User: The target is alcohol dehydrogenase from Actinomycetota, possibly just one domain of it.

Target sequence: MRSDQRLCTRNGCREEARVALTFQYANSVIWVDHLSDERRPQVYEFCEIHWNRFAPPTGWTLEDRRRTVVLPFVHRLAG

Starting antibody Fv, numbered sequentially along each chain: VH: EVQLVESGGGLVQPGGSLRLSCAASGYTFTDYVIHWVRQAPGKGLEWVGMIRPSDSYTRFNPNFKDRFTISADTSKNTAYLQMNSLRAEDTAVYYCATKEGYIFSLTYWGQGTLVTVSS VL: DIQMTQSPSSLSASVGDRVTITCKSSQSVYFEALQKNLLAWYQQKPGKAPKLLIYWASKLQSGVPSRFSGSGSGTDFTLTISSLQPEDFATYYCQQTNRFPGTFGQGTKVEIK

A model of the two together, with the target as the first chain:
Amino acid sequence: MRSDQRLCTRNGCREEARVALTFQYANSVIWVDHLSDERRPQVYEFCEIHWNRFAPPTGWTLEDRRRTVVLPFVHRLAG
Amino acid sequence: EVQLVESGGGLVQPGGSLRLSCAASGYTFTDYVIHWVRQAPGKGLEWVGMIRPSDSYTRFNPNFKDRFTISADTSKNTAYLQMNSLRAEDTAVYYCATKEGYIFSLTYWGQGTLVTVSS
Amino acid sequence: DIQMTQSPSSLSASVGDRVTITCKSSQSVYFEALQKNLLAWYQQKPGKAPKLLIYWASKLQSGVPSRFSGSGSGTDFTLTISSLQPEDFATYYCQQTNRFPGTFGQGTKVEIK
């Protein structure tokens, strides 16, 4: 139902949320994730339209974690 | 207190190379992006590029991408601007700067180091 | 690149005058995710590094006198000095950081008569 839809965070937007953005201020990186099971207060959730317009501010980077491939048996341990 | 100190400026001939240093103190070096900004004599400010010291990720103003590189040594709390193939128009005071928290503007600046490219 | 155009290029004013400097961007500097205009104002005195005065278009940086204020949104911004003081002799720059690369205005030189 439309009343149950998870809407874009952009003020006044009625489109369905598609993408989660988390600002990691210490390193000036914006994590881009799939929507989590629960909406969280410090996570911005954009519809496709606002996501397609989105660009990080100067000095910030995007880290798109939706496309990360997890290899089950290969990782490098820190000593 | 946060402190940034640039060094390594000087006179260099066209086509030459120079490495500038930005020594940081008073904060956790790997927590904040270091920016380089330059100012030609009597001119305005121009953003050169940045490095995120935690993973050495860099971005450059396209005007400098092929000639300048930025690196950092986290053991020395120092960022570097390597300038190659220098031209007379690269003559400028070079500043390093960083920001505080979630403001998107440069809060802390060094005093700058002068690079003069002259034959 | 977003072009930042300041007006005027220079001005002369007396102590106590109200001074207004404008900055116009070629594209909006409104960052929708945080609902903030990513526009800063800097003061630079000869031989010194720039000093941040205003961020988010209108927020006063810590330690900056309250005679400084910023206003505007989108593409049109103003720095106001409500009562000019002798120490306000400097060049002022706006900067946007909404779009890569962050760009500065060409500067406005304020001279005290």

All structures and outcomes here are computed predictions, with nothing measured in a lab.

What does heavy R52Y + light N98A do?

Model: The pair is predicted to be deleterious. It trades a positive charge in CDR-H2 for an aromatic ring and removes an amide from CDR-L3. Neither this variant nor the starting design is placed reliably on the target, so contacts cannot explain the decline. The starting design remains the current lead.

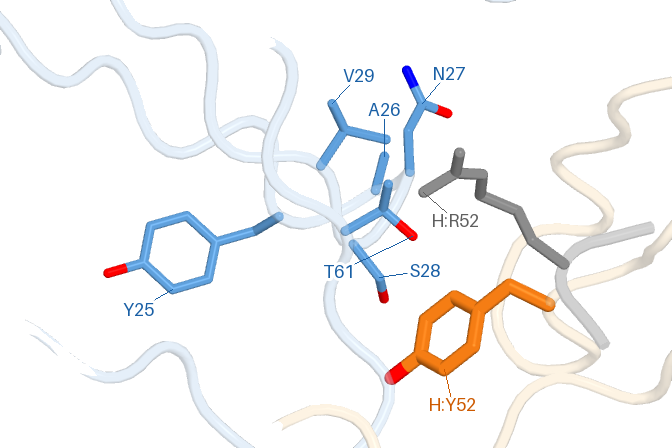
Heavy R52Y, with the old side chain gray, the new one orange, and target Tyr25, Ala26, Asn27, Ser28, Val29 and Thr61 blue. The close-ups each come from a single predicted structure, whose polar contacts are dashed; some don't hold up in repeat predictions, and the text doesn't count them.

User: How about heavy S54H + light L38G?

Model: This variant is a poorer predicted binder than the current lead. A small hydroxyl side chain in CDR-H2 becomes a bulkier imidazole, and CDR-L1 loses a hydrophobic side chain. The binding geometry is uncertain, and neither mutation can be blamed individually.

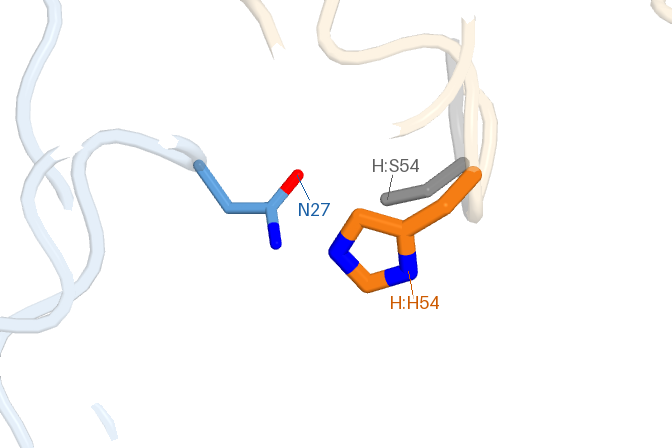
Heavy S54H beside target Asn27.

User: What happens with light Q35E?

Model: It is predicted to be neutral and is not kept. Glutamate adds a negative charge to CDR-L1 with little change in shape, and the antibody still has no well-defined position on the target.

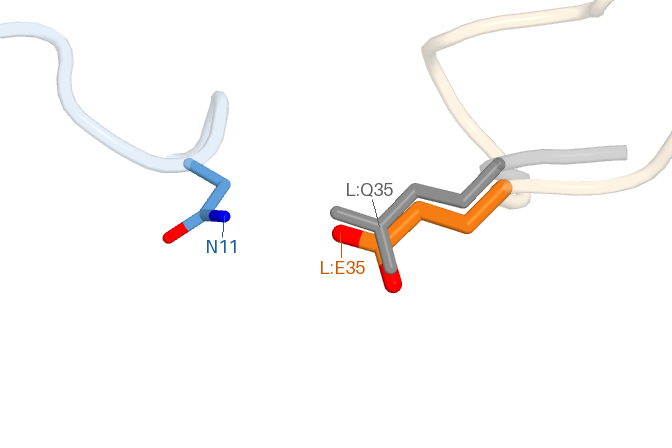
Light Q35E with target Asn11.

User: And heavy Y102R?

Model: This is also predicted to be neutral, so the current lead stays. Exchanging an aromatic ring in CDR-H3 for a long, positive side chain is a substantial chemical change, yet the complex remains unsettled.

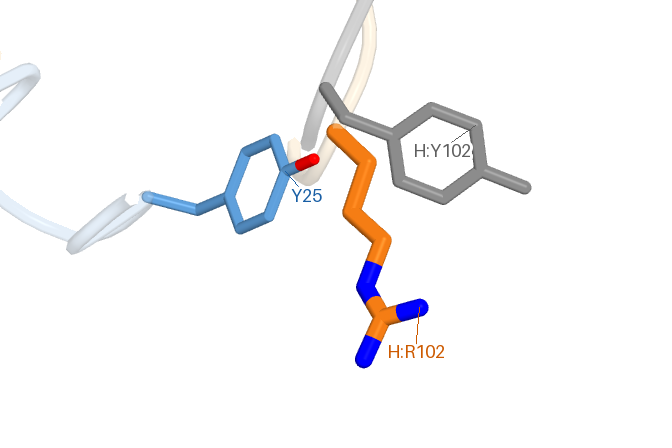
Heavy Y102R next to target Tyr25.

User: What does light F31Y do?

Model: It gives a poorer predicted binder. The mutation only adds a hydroxyl to a CDR-L1 ring. That could be costly in nonpolar surroundings, but there are no dependable contacts here to confirm it.

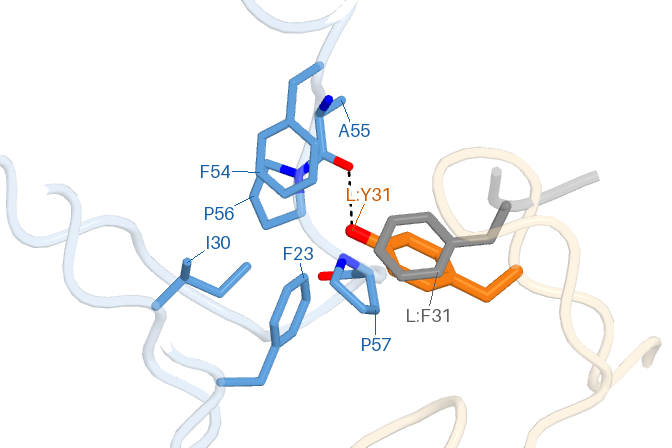
Light F31Y among target Phe23, Ile30, Phe54, Ala55, Pro56 and Pro57.

User: How does light A33G fare?

Model: The mutation is predicted to be deleterious. Glycine removes a methyl group and frees the backbone, which might loosen CDR-L1, although the modelled complex is too uncertain to show a cause.

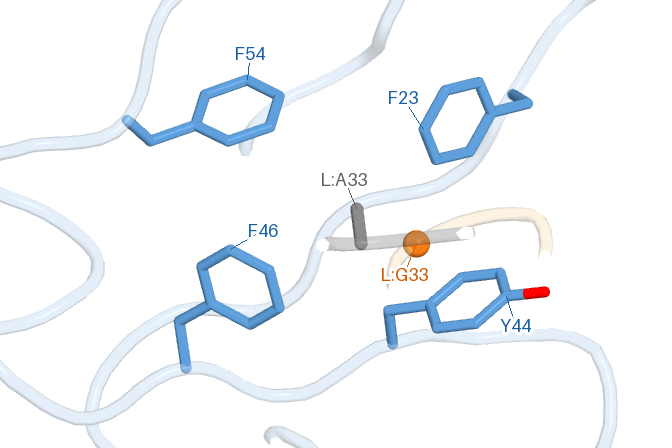
Light A33G with target Phe23, Tyr44, Phe46 and Phe54.

User: What about light R99F + light G102S?

Model: Together they make a poorer predicted binder, leaving the starting design as the current lead. CDR-L3 exchanges a positive charge for a hydrophobic ring and a glycine for a small polar residue. With no trustworthy placement, the reason stays open.

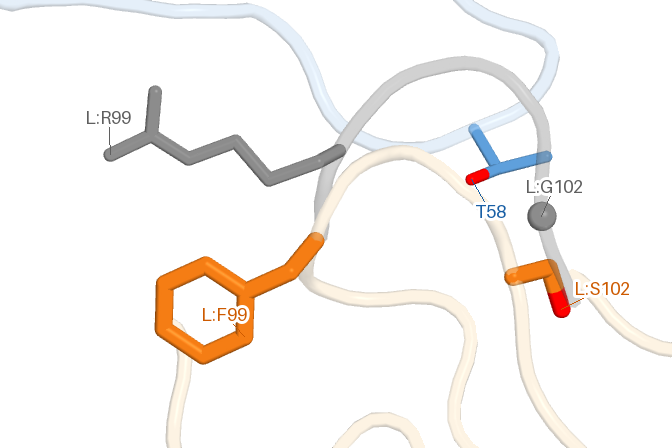
Light R99F + light G102S near target Thr58.

User: What comes of heavy K99R + heavy Y102R + light Q35E + light T97L?

Model: This variant is a better predicted binder and becomes the current lead, with all four mutations carried forward. Where no contacts could be assigned before, there is now a defined interface.

In CDR-H3, heavy Arg99 hydrogen bonds to target Ser28 and the backbone of target Tyr25, and rests against target Trp60. Heavy Arg102 lies against target Tyr25. In CDR-L1, light Glu35 hydrogen bonds to the backbone of target Asn11. In CDR-L3, light Leu97 nestles against target Thr58, and their backbones share a hydrogen bond.

Arginine's flat guanidinium group can bridge polar partners beside an aromatic ring more readily than lysine's amine, while leucine offers more nonpolar surface than threonine. Since heavy Y102R and light Q35E are each neutral alone, the gain may come from the other mutations or from the combination.

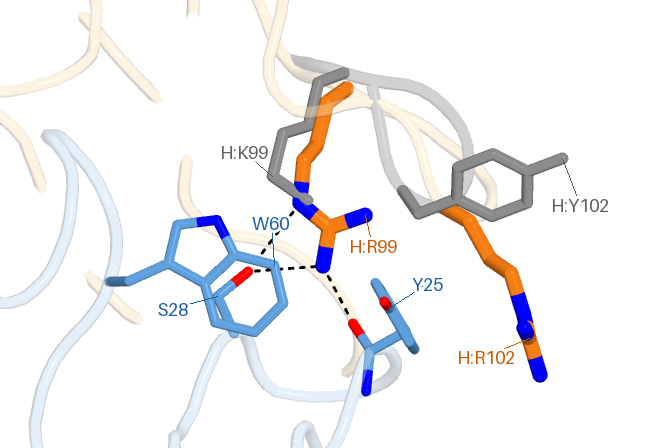
Heavy K99R + heavy Y102R with target Tyr25, Ser28 and Trp60.

User: What does light F31Y do in this background?

Model: It is predicted to be strongly deleterious. In the current lead, light Phe31 sits against target Phe23, Phe54 and Pro57, whereas the tyrosine variant has no reliable placement. A likely reason is that this hydrophobic patch buries the hydroxyl without offering it a partner, which would also fit the decline in the starting design.

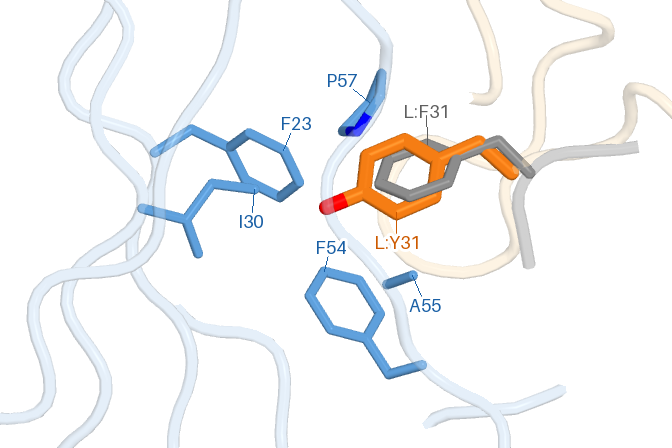
Light F31Y laid onto the earlier design's pose, with target Phe23, Ile30, Phe54, Ala55 and Pro57.

User: And light L38A?

Model: The result is a poorer predicted binder. Light Leu38 in CDR-L1 contacts target Pro57, and after the mutation the complex becomes uncertain. Alanine is probably too short to cover the proline ring, part of the same nonpolar patch that light Phe31 uses.

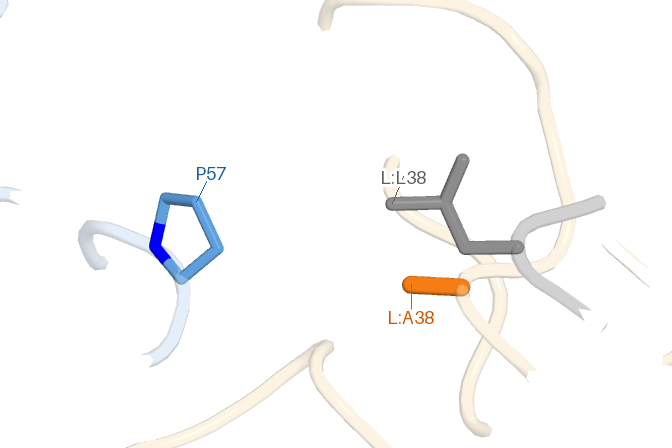
Light L38A beside target Pro57.

User: How about heavy V33L + light L34K + light E35Q + light L97T?

Model: This is a far poorer predicted binder, and the current lead is unchanged. Beforehand, heavy Val33 in CDR-H1 grazes target Ser28 and Gly59, and light Leu34 in CDR-L1 leans on target Phe23 and Tyr44. Light Glu35 bonds to the backbone of target Asn11, and light Leu97 engages target Thr58. Afterward, no contact can be assigned with confidence.

The variant puts a charge at a position facing aromatic rings, enlarges heavy Val33 and reverses two of the adopted mutations. Any of these could contribute, and their effects cannot be separated.

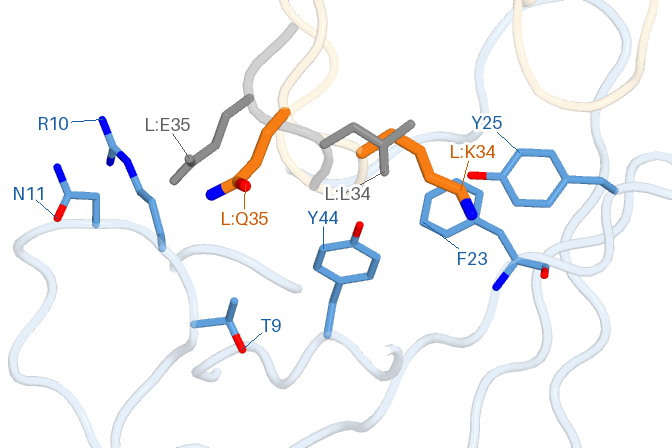
Light L34K + light E35Q laid onto the earlier design's pose, with target Thr9, Arg10, Asn11, Phe23, Tyr25 and Tyr44.

User: What is the effect of light L34F?

Model: It is predicted to be beneficial and joins the current lead. Light Phe34 meets the same target residues as the leucine, Phe23 and Tyr44, while neighboring light Ala33 loses contact with target Phe46 and Phe54. With no new partners involved, the gain plausibly reflects a better fit of the broad, flat ring against the target's aromatic side chains.

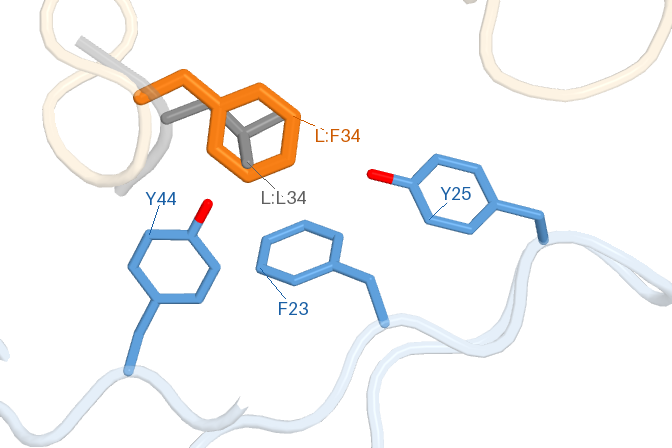
Light L34F with target Phe23, Tyr25 and Tyr44.

User: What about heavy R52K + light R99L?

Model: The pair is predicted to be strongly deleterious. In the current lead, heavy Arg52 in CDR-H2 lies along target Asn27 and Thr61 and hydrogen bonds to the latter. Light Arg99 in CDR-L3 bonds through its backbone to target Thr58. The variant loses any well-defined binding mode.

Lysine keeps the charge but may lack arginine's reach and bonding geometry. Leucine could in principle keep the backbone bond, so any harm there may be indirect, perhaps through loop shape. Neither mutation is tested alone.

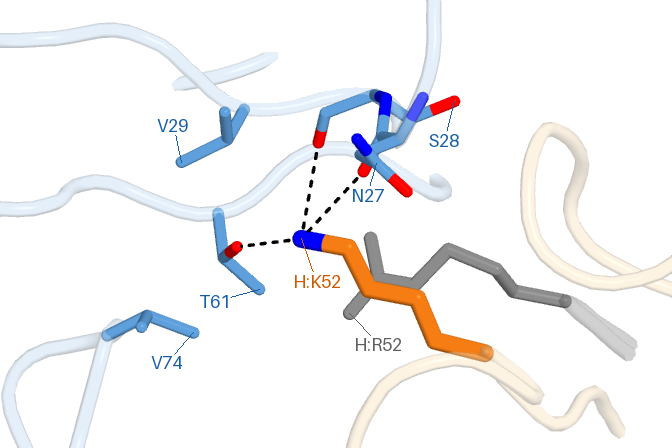
Heavy R52K with target Asn27, Ser28, Val29, Thr61 and Val74.

User: How does heavy Y32W + heavy V33N turn out?

Model: It is a poorer predicted binder than the current lead. In CDR-H1, heavy Tyr32 brushes target Tyr25, whereas tryptophan finds no consistent partner. Heavy Val33 only skims target Asn27, Ser28 and Gly59, while asparagine hydrogen bonds to target Ser28 and the backbone of target Gly59.

Elsewhere, heavy Arg52 gains a bond to the backbone of target Ser28, and heavy Tyr57 meets target Gly59 and bonds to the backbone of target Gly79. However, heavy Phe104 loses contact with target Phe23, and light Gly102 loses its backbone bond to target Thr58. The new hydrogen bonds may not repay those losses, since polar groups must give up water to form them.

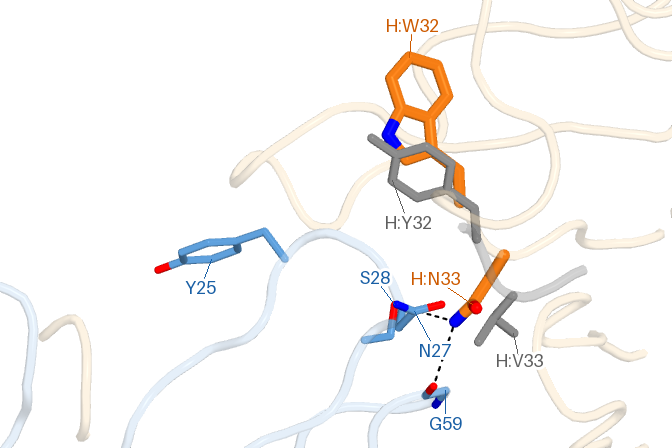
Heavy Y32W + heavy V33N near target Tyr25, Asn27, Ser28 and Gly59.

User: What does light Y30L + light E32D do?

Model: This variant is a better predicted binder, and both CDR-L1 mutations enter the current lead. Light Leu30, like the tyrosine, makes only glancing contact with target Arg10. Light Asp32 keeps the glutamate's salt bridges to target Arg10 and Arg53 but no longer lies against Arg10. Light Ala33 also gains contact with target Tyr44.

The shorter acid may hold the charge pairing with less flexibility, or leucine may help the loop settle. The contacts do not reveal which matters more.

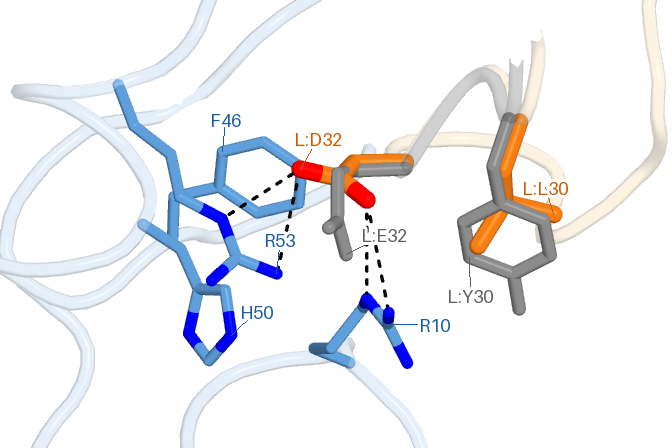
Light Y30L + light E32D with target Arg10, Phe46, His50 and Arg53.

User: And light G102D?

Model: It is predicted to be deleterious and is not kept. Light Gly102 in CDR-L3 hydrogen bonds through its backbone to target Thr58, and aspartate both bonds to and presses against that residue. Heavy Val33 gains packing with target Gly59, and heavy Arg52 gains bonds to the backbone of target Asn27 and Ser28.

In exchange, packing is lost between heavy Arg99 and target Trp60, and between light Leu97 and target Thr58. The added side chain may crowd this spot and shift the interface.

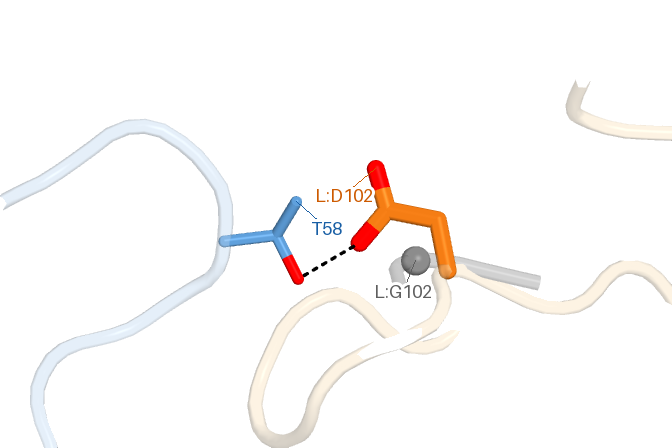
Light G102D beside target Thr58.

User: Which design is best overall?

Model: It carries heavy K99R + heavy Y102R with light Y30L + light E32D + light L34F + light Q35E + light T97L. It is a far better predicted binder than the starting design and has a confidently modelled interface.

Its sequence: VH: EVQLVESGGGLVQPGGSLRLSCAASGYTFTDYVIHWVRQAPGKGLEWVGMIRPSDSYTRFNPNFKDRFTISADTSKNTAYLQMNSLRAEDTAVYYCATREGRIFSLTYWGQGTLVTVSS VL: DIQMTQSPSSLSASVGDRVTITCKSSQSVLFDAFEKNLLAWYQQKPGKAPKLLIYWASKLQSGVPSRFSGSGSGTDFTLTISSLQPEDFATYYCQQLNRFPGTFGQGTKVEIK

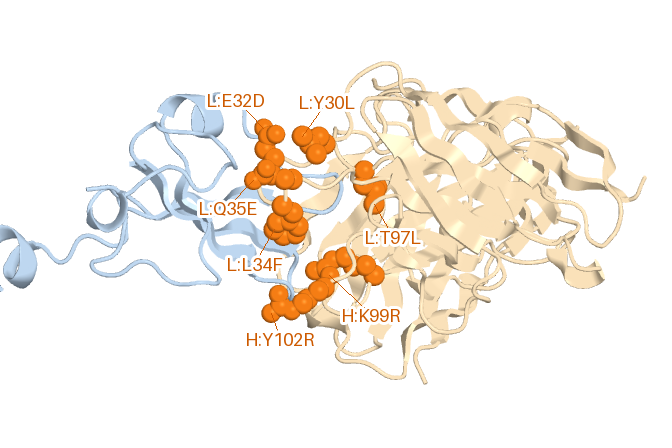
The whole final complex, with the target pale blue, the binder pale orange and side chains that differ from the start as orange spheres.

User: What does this target want from a binder?

Model: The predictions favor hydrophobic cover for target Phe23, Tyr44, Phe54 and Pro57, supplied by light Phe31, Phe34 and Leu38. Heavy Phe104 extends that cover to target Tyr25 and Trp60. Beside this patch they favor acids: light Asp32 pairs with target Arg10 and Arg53, and light Glu35 with target Arg10 and the Asn11 backbone.

Arginines appear to suit the target's mixed polar and aromatic surface. Heavy Arg99 reaches target Tyr25, Ser28 and Trp60, heavy Arg102 meets target Tyr25, and heavy Arg52 spans target Asn27 and Thr61. Target Thr58 is held by backbone hydrogen bonds from light Leu97, Arg99 and Gly102, with glycine preferred at the last position. Support for the acids, the arginines and light Leu97 comes from combined mutations, so their individual roles are less certain.

The predictions disfavor adding a hydroxyl to light Phe31, shortening light Ala33 or Leu38, and replacing light Gly102 with an acid. They also caution against gaining hydrogen bonds at the expense of existing packing.